The target is an AlpA family phage regulatory protein from Paracoccaceae.

Target sequence (its residues carry no prefix below): MGENPTFLNTEQVLKIIGIDFNTLWRWRKAGTFPTPIRISRKTLRWREDEILAWMESHRVQEGAAR

Starting antibody Fv (H: marks the heavy chain and L: the light, each numbered sequentially): VH: EVQLQQSGAELVRPGASVKLSCTASGFTITFHYMHWVKQRPEQGLEWIGRISISRGKTRYAPKFQDKATITADTSSNTAYLQLSSLTSEDTAVYYCTRGLPTSVYTLEYWGQGTTLTVSS VL: DIQMTQTTSSLSASLGDRVTISCRASQDIINSLNWYQQKPDGTVKLLIYYASRLQSGVPSRFSGSGSGTDYSLTISNLEQEDIATYFCQQSFFSHLTFGGGTKLEIK

In silico complex, binder last:
Amino acid sequence: MGENPTFLNTEQVLKIIGIDFNTLWRWRKAGTFPTPIRISRKTLRWREDEILAWMESHRVQEGAAR
Amino acid sequence: EVQLQQSGAELVRPGASVKLSCTASGFTITFHYMHWVKQRPEQGLEWIGRISISRGKTRYAPKFQDKATITADTSSNTAYLQLSSLTSEDTAVYYCTRGLPTSVYTLEYWGQGTTLTVSS
Amino acid sequence: DIQMTQTTSSLSASLGDRVTISCRASQDIINSLNWYQQKPDGTVKLLIYYASRLQSGVPSRFSGSGSGTDYSLTISNLEQEDIATYFCQQSFFSHLTFGGGTKLEIK
Repeated sequence: MGENPTFLNTEQVLKIIGIDFNTLWRWRKAGTFPTPIRISRKTLRWREDEILAWMESHRVQEGAAR
Repeated sequence: EVQLQQSGAELVRPGASVKLSCTASGFTITFHYMHWVKQRPEQGLEWIGRISISRGKTRYAPKFQDKATITADTSSNTAYLQLSSLTSEDTAVYYCTRGLPTSVYTLEYWGQGTTLTVSS
Repeated sequence: DIQMTQTTSSLSASLGDRVTISCRASQDIINSLNWYQQKPDGTVKLLIYYASRLQSGVPSRFSGSGSGTDYSLTISNLEQEDIATYFCQQSFFSHLTFGGGTKLEIK
């Protein structure tokens, strides 16, 4: 079984990405950030592997534009 | 614009190995999750596994752990699926797919499929 | 493993109809449910992800709904080009699984 995803809460996501809540909210509204899973009305979770993959997809290559 | 071009049909003998390819255009596979999916008429769609090329990590469905090897070559922008010890159960169409950047286990783009026939 | 069940294997409808295709997960997948269209020539396209989000370029006559273990794909105003097999797929667990498919035909 040990293949269940690891989930992050909002605070953990903000720390990993290094942004504030308002920036995260804008990215979510724009549809350019990983989609959270809503566990309950007040509880959001993100898959850790999707957060890490999203970060890798924004890695800057020296001398190239993305 | 985004395209996944898969290698041509294969006819192989039982016990052999085969390596299927999937060449991407319109994006760089390095920063994406690339998946492989098997389709047989009576068995439907089965996820084989995926590679995160930038992280150098692969993951397989348990059924394919000893059957499949997923690799990539960033210089040719190509992902590969190697299948070993082929049997008639491996006769299928194989698709490569790219995960959606914001939901990497959502299969956004699909190649045209490669038909593999295992016959004596 | 999560079993995804599409109990209707084939379905016939008339042009202009509203068609609903059902998909059931063996446990809660918390809206982590995708829908795919496979045309007769084998071409596969993503239609819906996260249960109800329409993929870019997909006609608005396609919609998804559901939660928990029960999900549906609805096609309003059925068109000839909608002849295809429709698959659901859970993306909650990292061992992805697909429903058996529902083949849609126009009568």

Every structure and binding outcome described here is a computational prediction, not a measurement.

The H:T30R variant's affinity for the target is estimated to be close to that of the starting design. The start cannot be placed reliably on the target, so the original threonine in CDR-H1 has no contacts to compare. The arginine hydrogen bonds to Gln61 but also sits near Arg59, another positive charge, and the two effects may offset each other. The starting design remains the current lead.

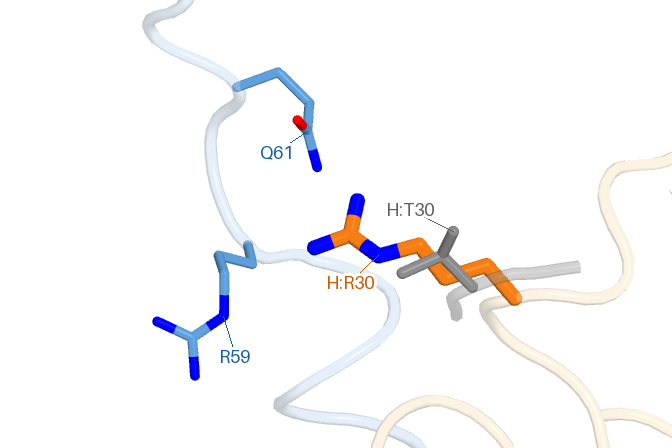
H:T30R beside Arg59 and Gln61, with the old side chain in gray, the new one in orange and target residues in blue. Only one of the repeated predictions is pictured each time, with dashes for its possible hydrogen bonds; the discussion ignores those that don't recur across predictions.

What H:F31Y does to predicted binding, relative to the current lead, is essentially nothing. This change adds a hydroxyl to the aromatic ring next door in CDR-H1. Neither version settles into a trustworthy pose, so there are no contacts to interpret, and the phenylalanine stays.

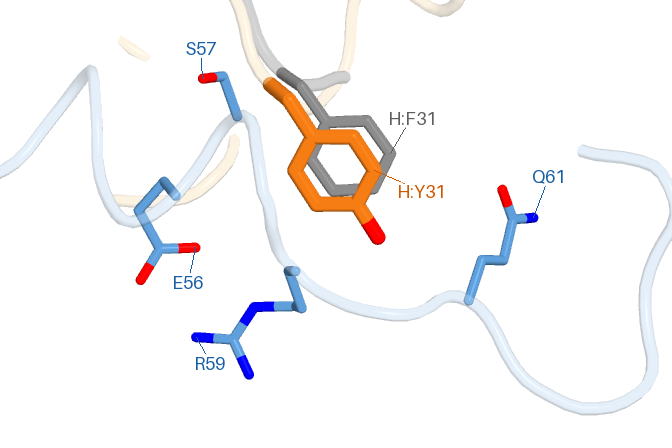
H:F31Y, shown with Glu56, Ser57, Arg59 and Gln61.

Consider L:S94N, in CDR-L3. Relative to the current lead, the modelled affinity of this binder is raised, and the complex now has a defined pose. L:Asn94 lies against Glu3, pairs with it backbone to backbone, and hydrogen bonds to the Asn4 backbone and to Arg47. Asparagine reaches farther than serine, and its amide offers both a donor and an acceptor, which plausibly helps it tie the target's N-terminal loop to the binder. This variant becomes the current lead.

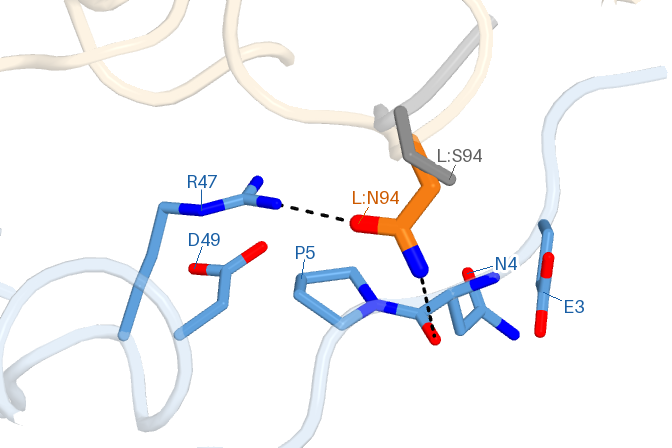
L:S94N with Glu3, Asn4, Pro5, Arg47 and Asp49.

Predicted binding after L:F92Y: unchanged, tentatively. Also in CDR-L3, L:Phe92 rests on the hydrophobic pair Phe7 and Ile37 while its backbone hydrogen bonds to Arg47. Tyrosine keeps all of this, and its hydroxyl finds no partner on the target. The shared ring presumably does the packing work, and the change is not kept.

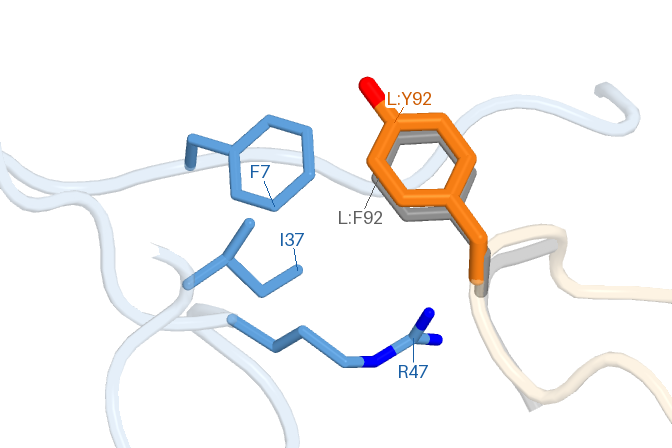
L:F92Y with Phe7, Ile37 and Arg47.

The H:V104Y variant's affinity is estimated to be far higher than that of the current lead. In CDR-H3, valine packs against Glu50 and hydrogen bonds to it through the backbone. Tyrosine does the same and extends along the target's helix to Ala53.

The heavy chain's other contacts shift too. H:Tyr33 gains hydrogen bonds to the side chain and backbone of Asp49, and H:Arg50 forms a salt bridge with that aspartate. Meanwhile H:Phe31 leaves Arg59 and Gln61, and H:Thr102 leaves Pro34. My reading is that the larger ring reseats the heavy chain, so much of the benefit may come from engaging Asp49. The tyrosine joins L:Asn94 in the current lead.

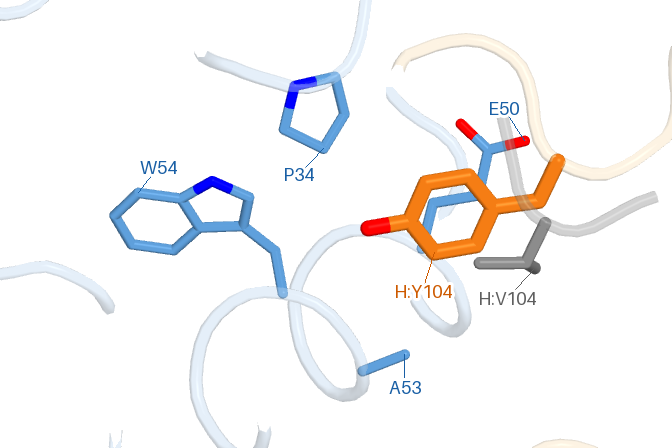
H:V104Y with Pro34, Glu50, Ala53 and Trp54.

What H:Y104P does to computed binding is reduce it sharply, to the point that the binder no longer has a reliable pose. Proline removes the ring that lies on Glu50 and Ala53. It also lacks a backbone NH and restricts the loop's shape, either of which could disrupt the backbone hydrogen bond to Glu50 that valine and tyrosine both make. H:Tyr104 stays.

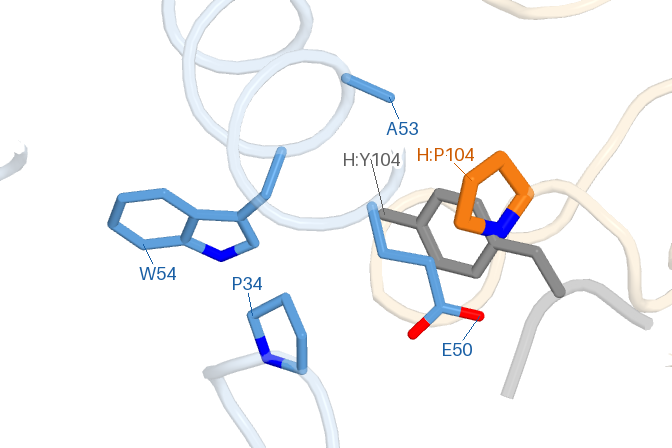
H:Y104P with Pro34, Glu50, Ala53 and Trp54.

Consider H:F31L. Relative to the current lead, predicted affinity is neither raised nor lowered. Leucine takes over the phenylalanine's contact with Ser57, which suggests that this spot does not need an aromatic ring. Some packing appears elsewhere, with H:Ser54 on Ser57, H:Thr102 on Gly31 and H:Tyr104 on Pro34, but it brings no clear benefit, and the change is set aside.

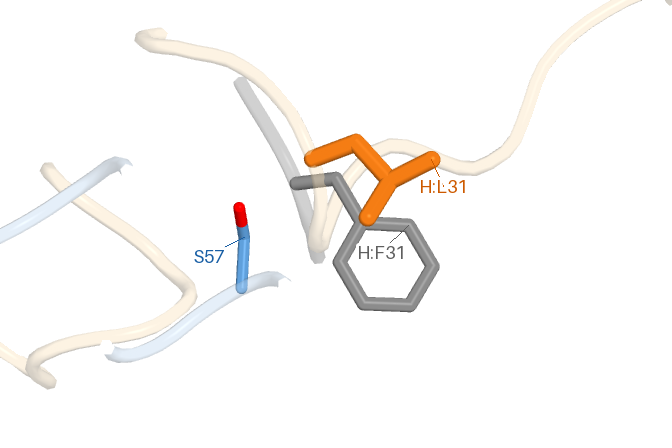
H:F31L next to Ser57.

Modelled binding after L:Y50F: tentatively unchanged. The CDR-L2 tyrosine hydrogen bonds to the backbone of Arg38. Phenylalanine, with no hydroxyl, gives that up and leans on Thr35 instead, and the backbone hydrogen bond from L:Ser91 to Arg47 also disappears. Either the new packing compensates or these bonds contribute little on balance. The current lead keeps its tyrosine.

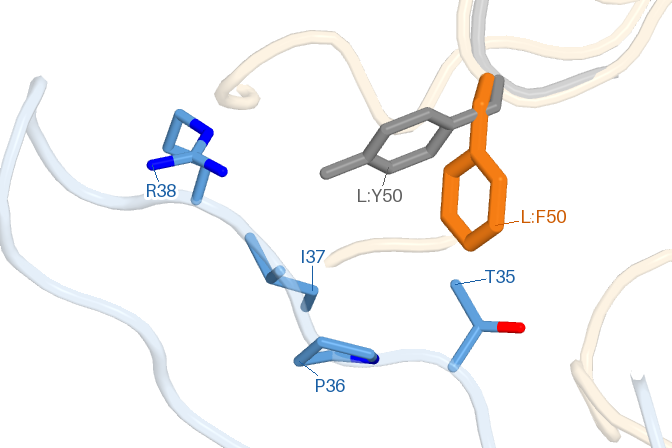
L:Y50F with Thr35, Pro36, Ile37 and Arg38.

The L:S91T variant's affinity is estimated to be lower than that of the current lead. Both serine and threonine hydrogen bond to Arg47 through their backbone, so the contacts do not explain the drop. One guess is that the branched side chain crowds its neighbours within the antibody and strains CDR-L3. Serine is retained.

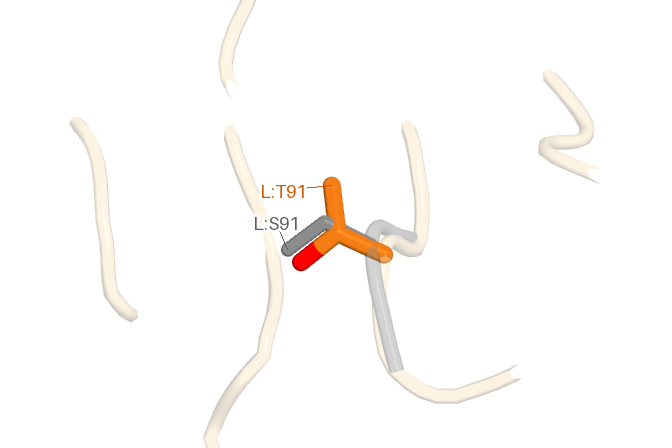
L:S91T, with no target residue close enough to be drawn.

What H:R55Y does to predicted binding is essentially nothing. The CDR-H2 arginine lies across Leu52, Ala53 and Glu56 without forming a salt bridge, and tyrosine covers the same stretch of helix. The position seems to supply surface contact more than charge. Elsewhere H:Ser54 picks up Ser57 and H:Tyr104 loses Ala53, a hint that the Ala53 contact alone does not account for the value of H:Tyr104. The arginine stays.

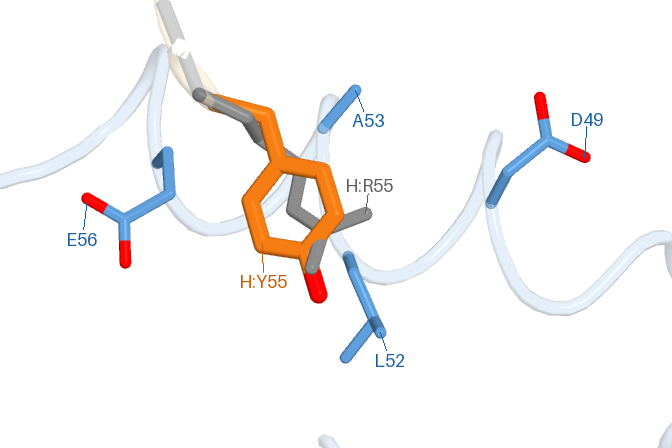
H:R55Y with Asp49, Leu52, Ala53 and Glu56.

Consider L:N94S, which restores the original residue. Relative to the current lead, computed affinity is lowered. By now L:Asn94 also hydrogen bonds to the Gly2 backbone and touches Pro5. Serine keeps the backbone pairing with Glu3 and a hydrogen bond to Arg47, but loses the bonds to the Gly2 and Asn4 backbones and the packing on Glu3 and Pro5. It appears too short to hold the N-terminal loop as fully, and asparagine is kept.

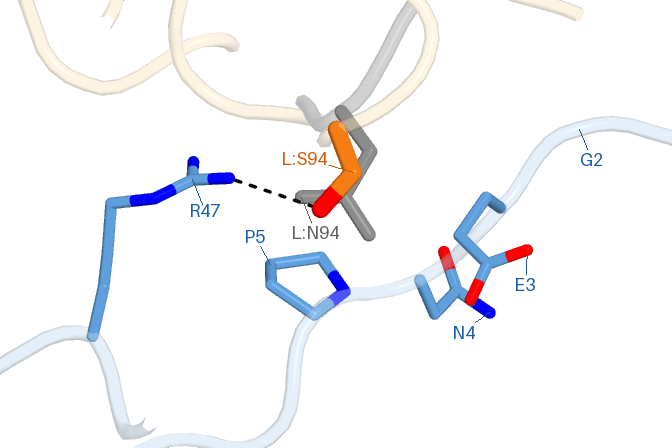
L:N94S with Gly2, Glu3, Asn4, Pro5 and Arg47.

Predicted binding after L:F93K: reduced, tentatively. In CDR-L3, L:Phe93 lies against both Glu3 and Asn4. Lysine still touches Asn4 and adds a hydrogen bond to it, but loses Glu3, with no salt bridge despite their opposite charges. A broad, rigid ring probably supports this loop better than a flexible chain does, even though the target residues are polar. The current lead is unchanged.

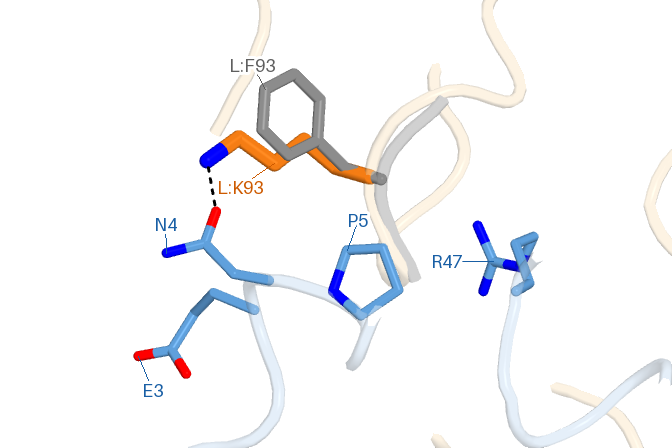
L:F93K with Glu3, Asn4, Pro5 and Arg47.

The L:I30F variant's affinity is estimated to be higher than that of the current lead. The CDR-L1 isoleucine touches Ile37 and Ile39 on a target strand, whereas phenylalanine touches only Ile39. Away from the change, the framework residue L:Ile2 gains a backbone hydrogen bond to Glu3. The ring may fit Ile39 more snugly or nudge the light chain into a better position, but the contacts do not settle which. L:Phe30 is carried into the current lead.

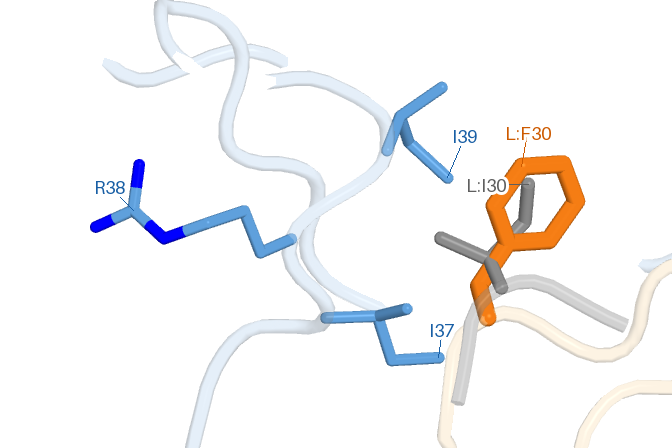
L:I30F with Ile37, Arg38 and Ile39.

What H:F31N does to modelled binding is next to nothing. In the current lead, H:Phe31 touches Ser57, Gln61 and Arg66. Asparagine keeps only Ser57 and adds a hydrogen bond to it. Together with the leucine result, this suggests a tolerant position where the extra reach toward the target's C-terminal tail matters little. The change is not adopted.

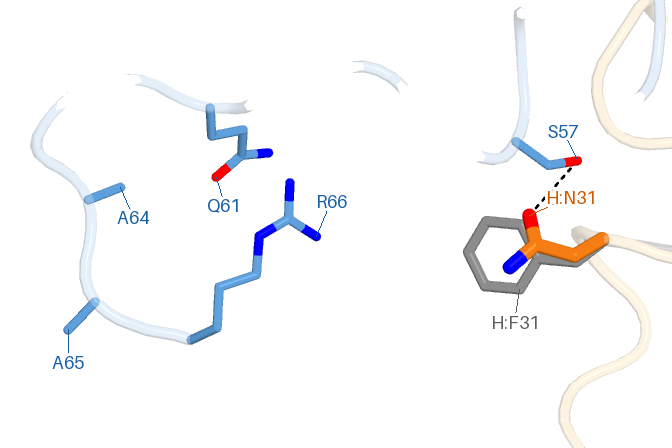
H:F31N with Ser57, Gln61, Ala64, Ala65 and Arg66.

Consider L:N94S again, now with L:Phe30 present. Relative to the current lead, predicted affinity is lowered. This time serine packs on Glu3 and hydrogen bonds to its backbone, while keeping the backbone pairing, but it loses Gly2, Asn4, Pro5 and Arg47. L:Ile2 also loses its bond to Glu3. Both reversions give up Gly2, Asn4 and Pro5, which points to those contacts as the likely advantage of asparagine, so it stays.

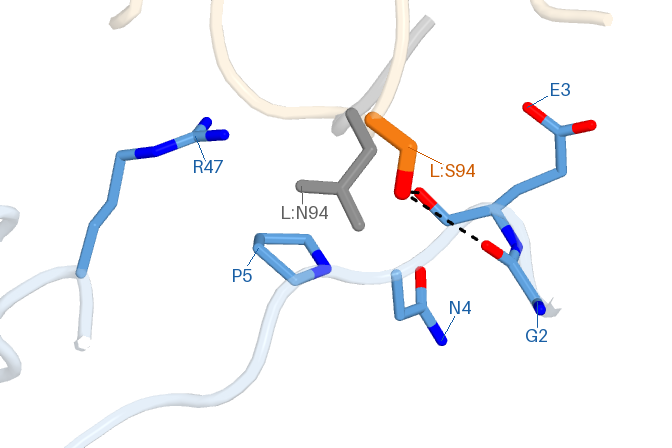
L:N94S in the L:Phe30 background, with Gly2, Glu3, Asn4, Pro5 and Arg47.

The best design overall is L:S94N/H:V104Y/L:I30F, which has a confidently modelled interface and is predicted to bind far better than the start.

Its sequence: VH: EVQLQQSGAELVRPGASVKLSCTASGFTITFHYMHWVKQRPEQGLEWIGRISISRGKTRYAPKFQDKATITADTSSNTAYLQLSSLTSEDTAVYYCTRGLPTSYYTLEYWGQGTTLTVSS VL: DIQMTQTTSSLSASLGDRVTISCRASQDIFNSLNWYQQKPDGTVKLLIYYASRLQSGVPSRFSGSGSGTDYSLTISNLEQEDIATYFCQQSFFNHLTFGGGTKLEIK

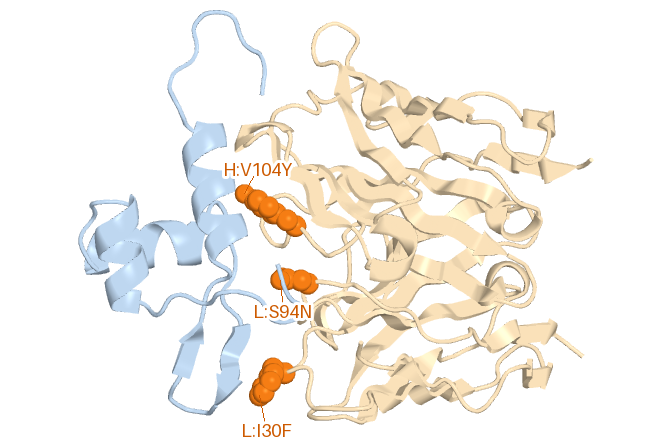
The whole final complex, with the target in pale blue, the binder in pale orange and the side chains that differ from the start as orange spheres.

The predictions favor a binder that holds this target in three areas. On the N-terminal loop and Arg47, they favor an amide at L:94, a ring at L:93 and a small serine at L:91, with the CDR-L3 backbone bonding to Arg47. On the hydrophobic patch of Phe7, Ile37 and Ile39, they favor aromatic residues: phenylalanine at L:30, and phenylalanine or tyrosine at L:92. On the helix beginning around Asp49, they favor tyrosine at H:104, with its backbone bonded to Glu50. Here H:Tyr33, H:Arg50 and H:Tyr105 converge on Asp49, although none of them is tested by substitution.

H:31, H:55 and L:50 tolerate the replacements tried, with no predicted gain. The choices to avoid, on these predictions, are serine at L:94, lysine at L:93, threonine at L:91 and, above all, proline at H:104.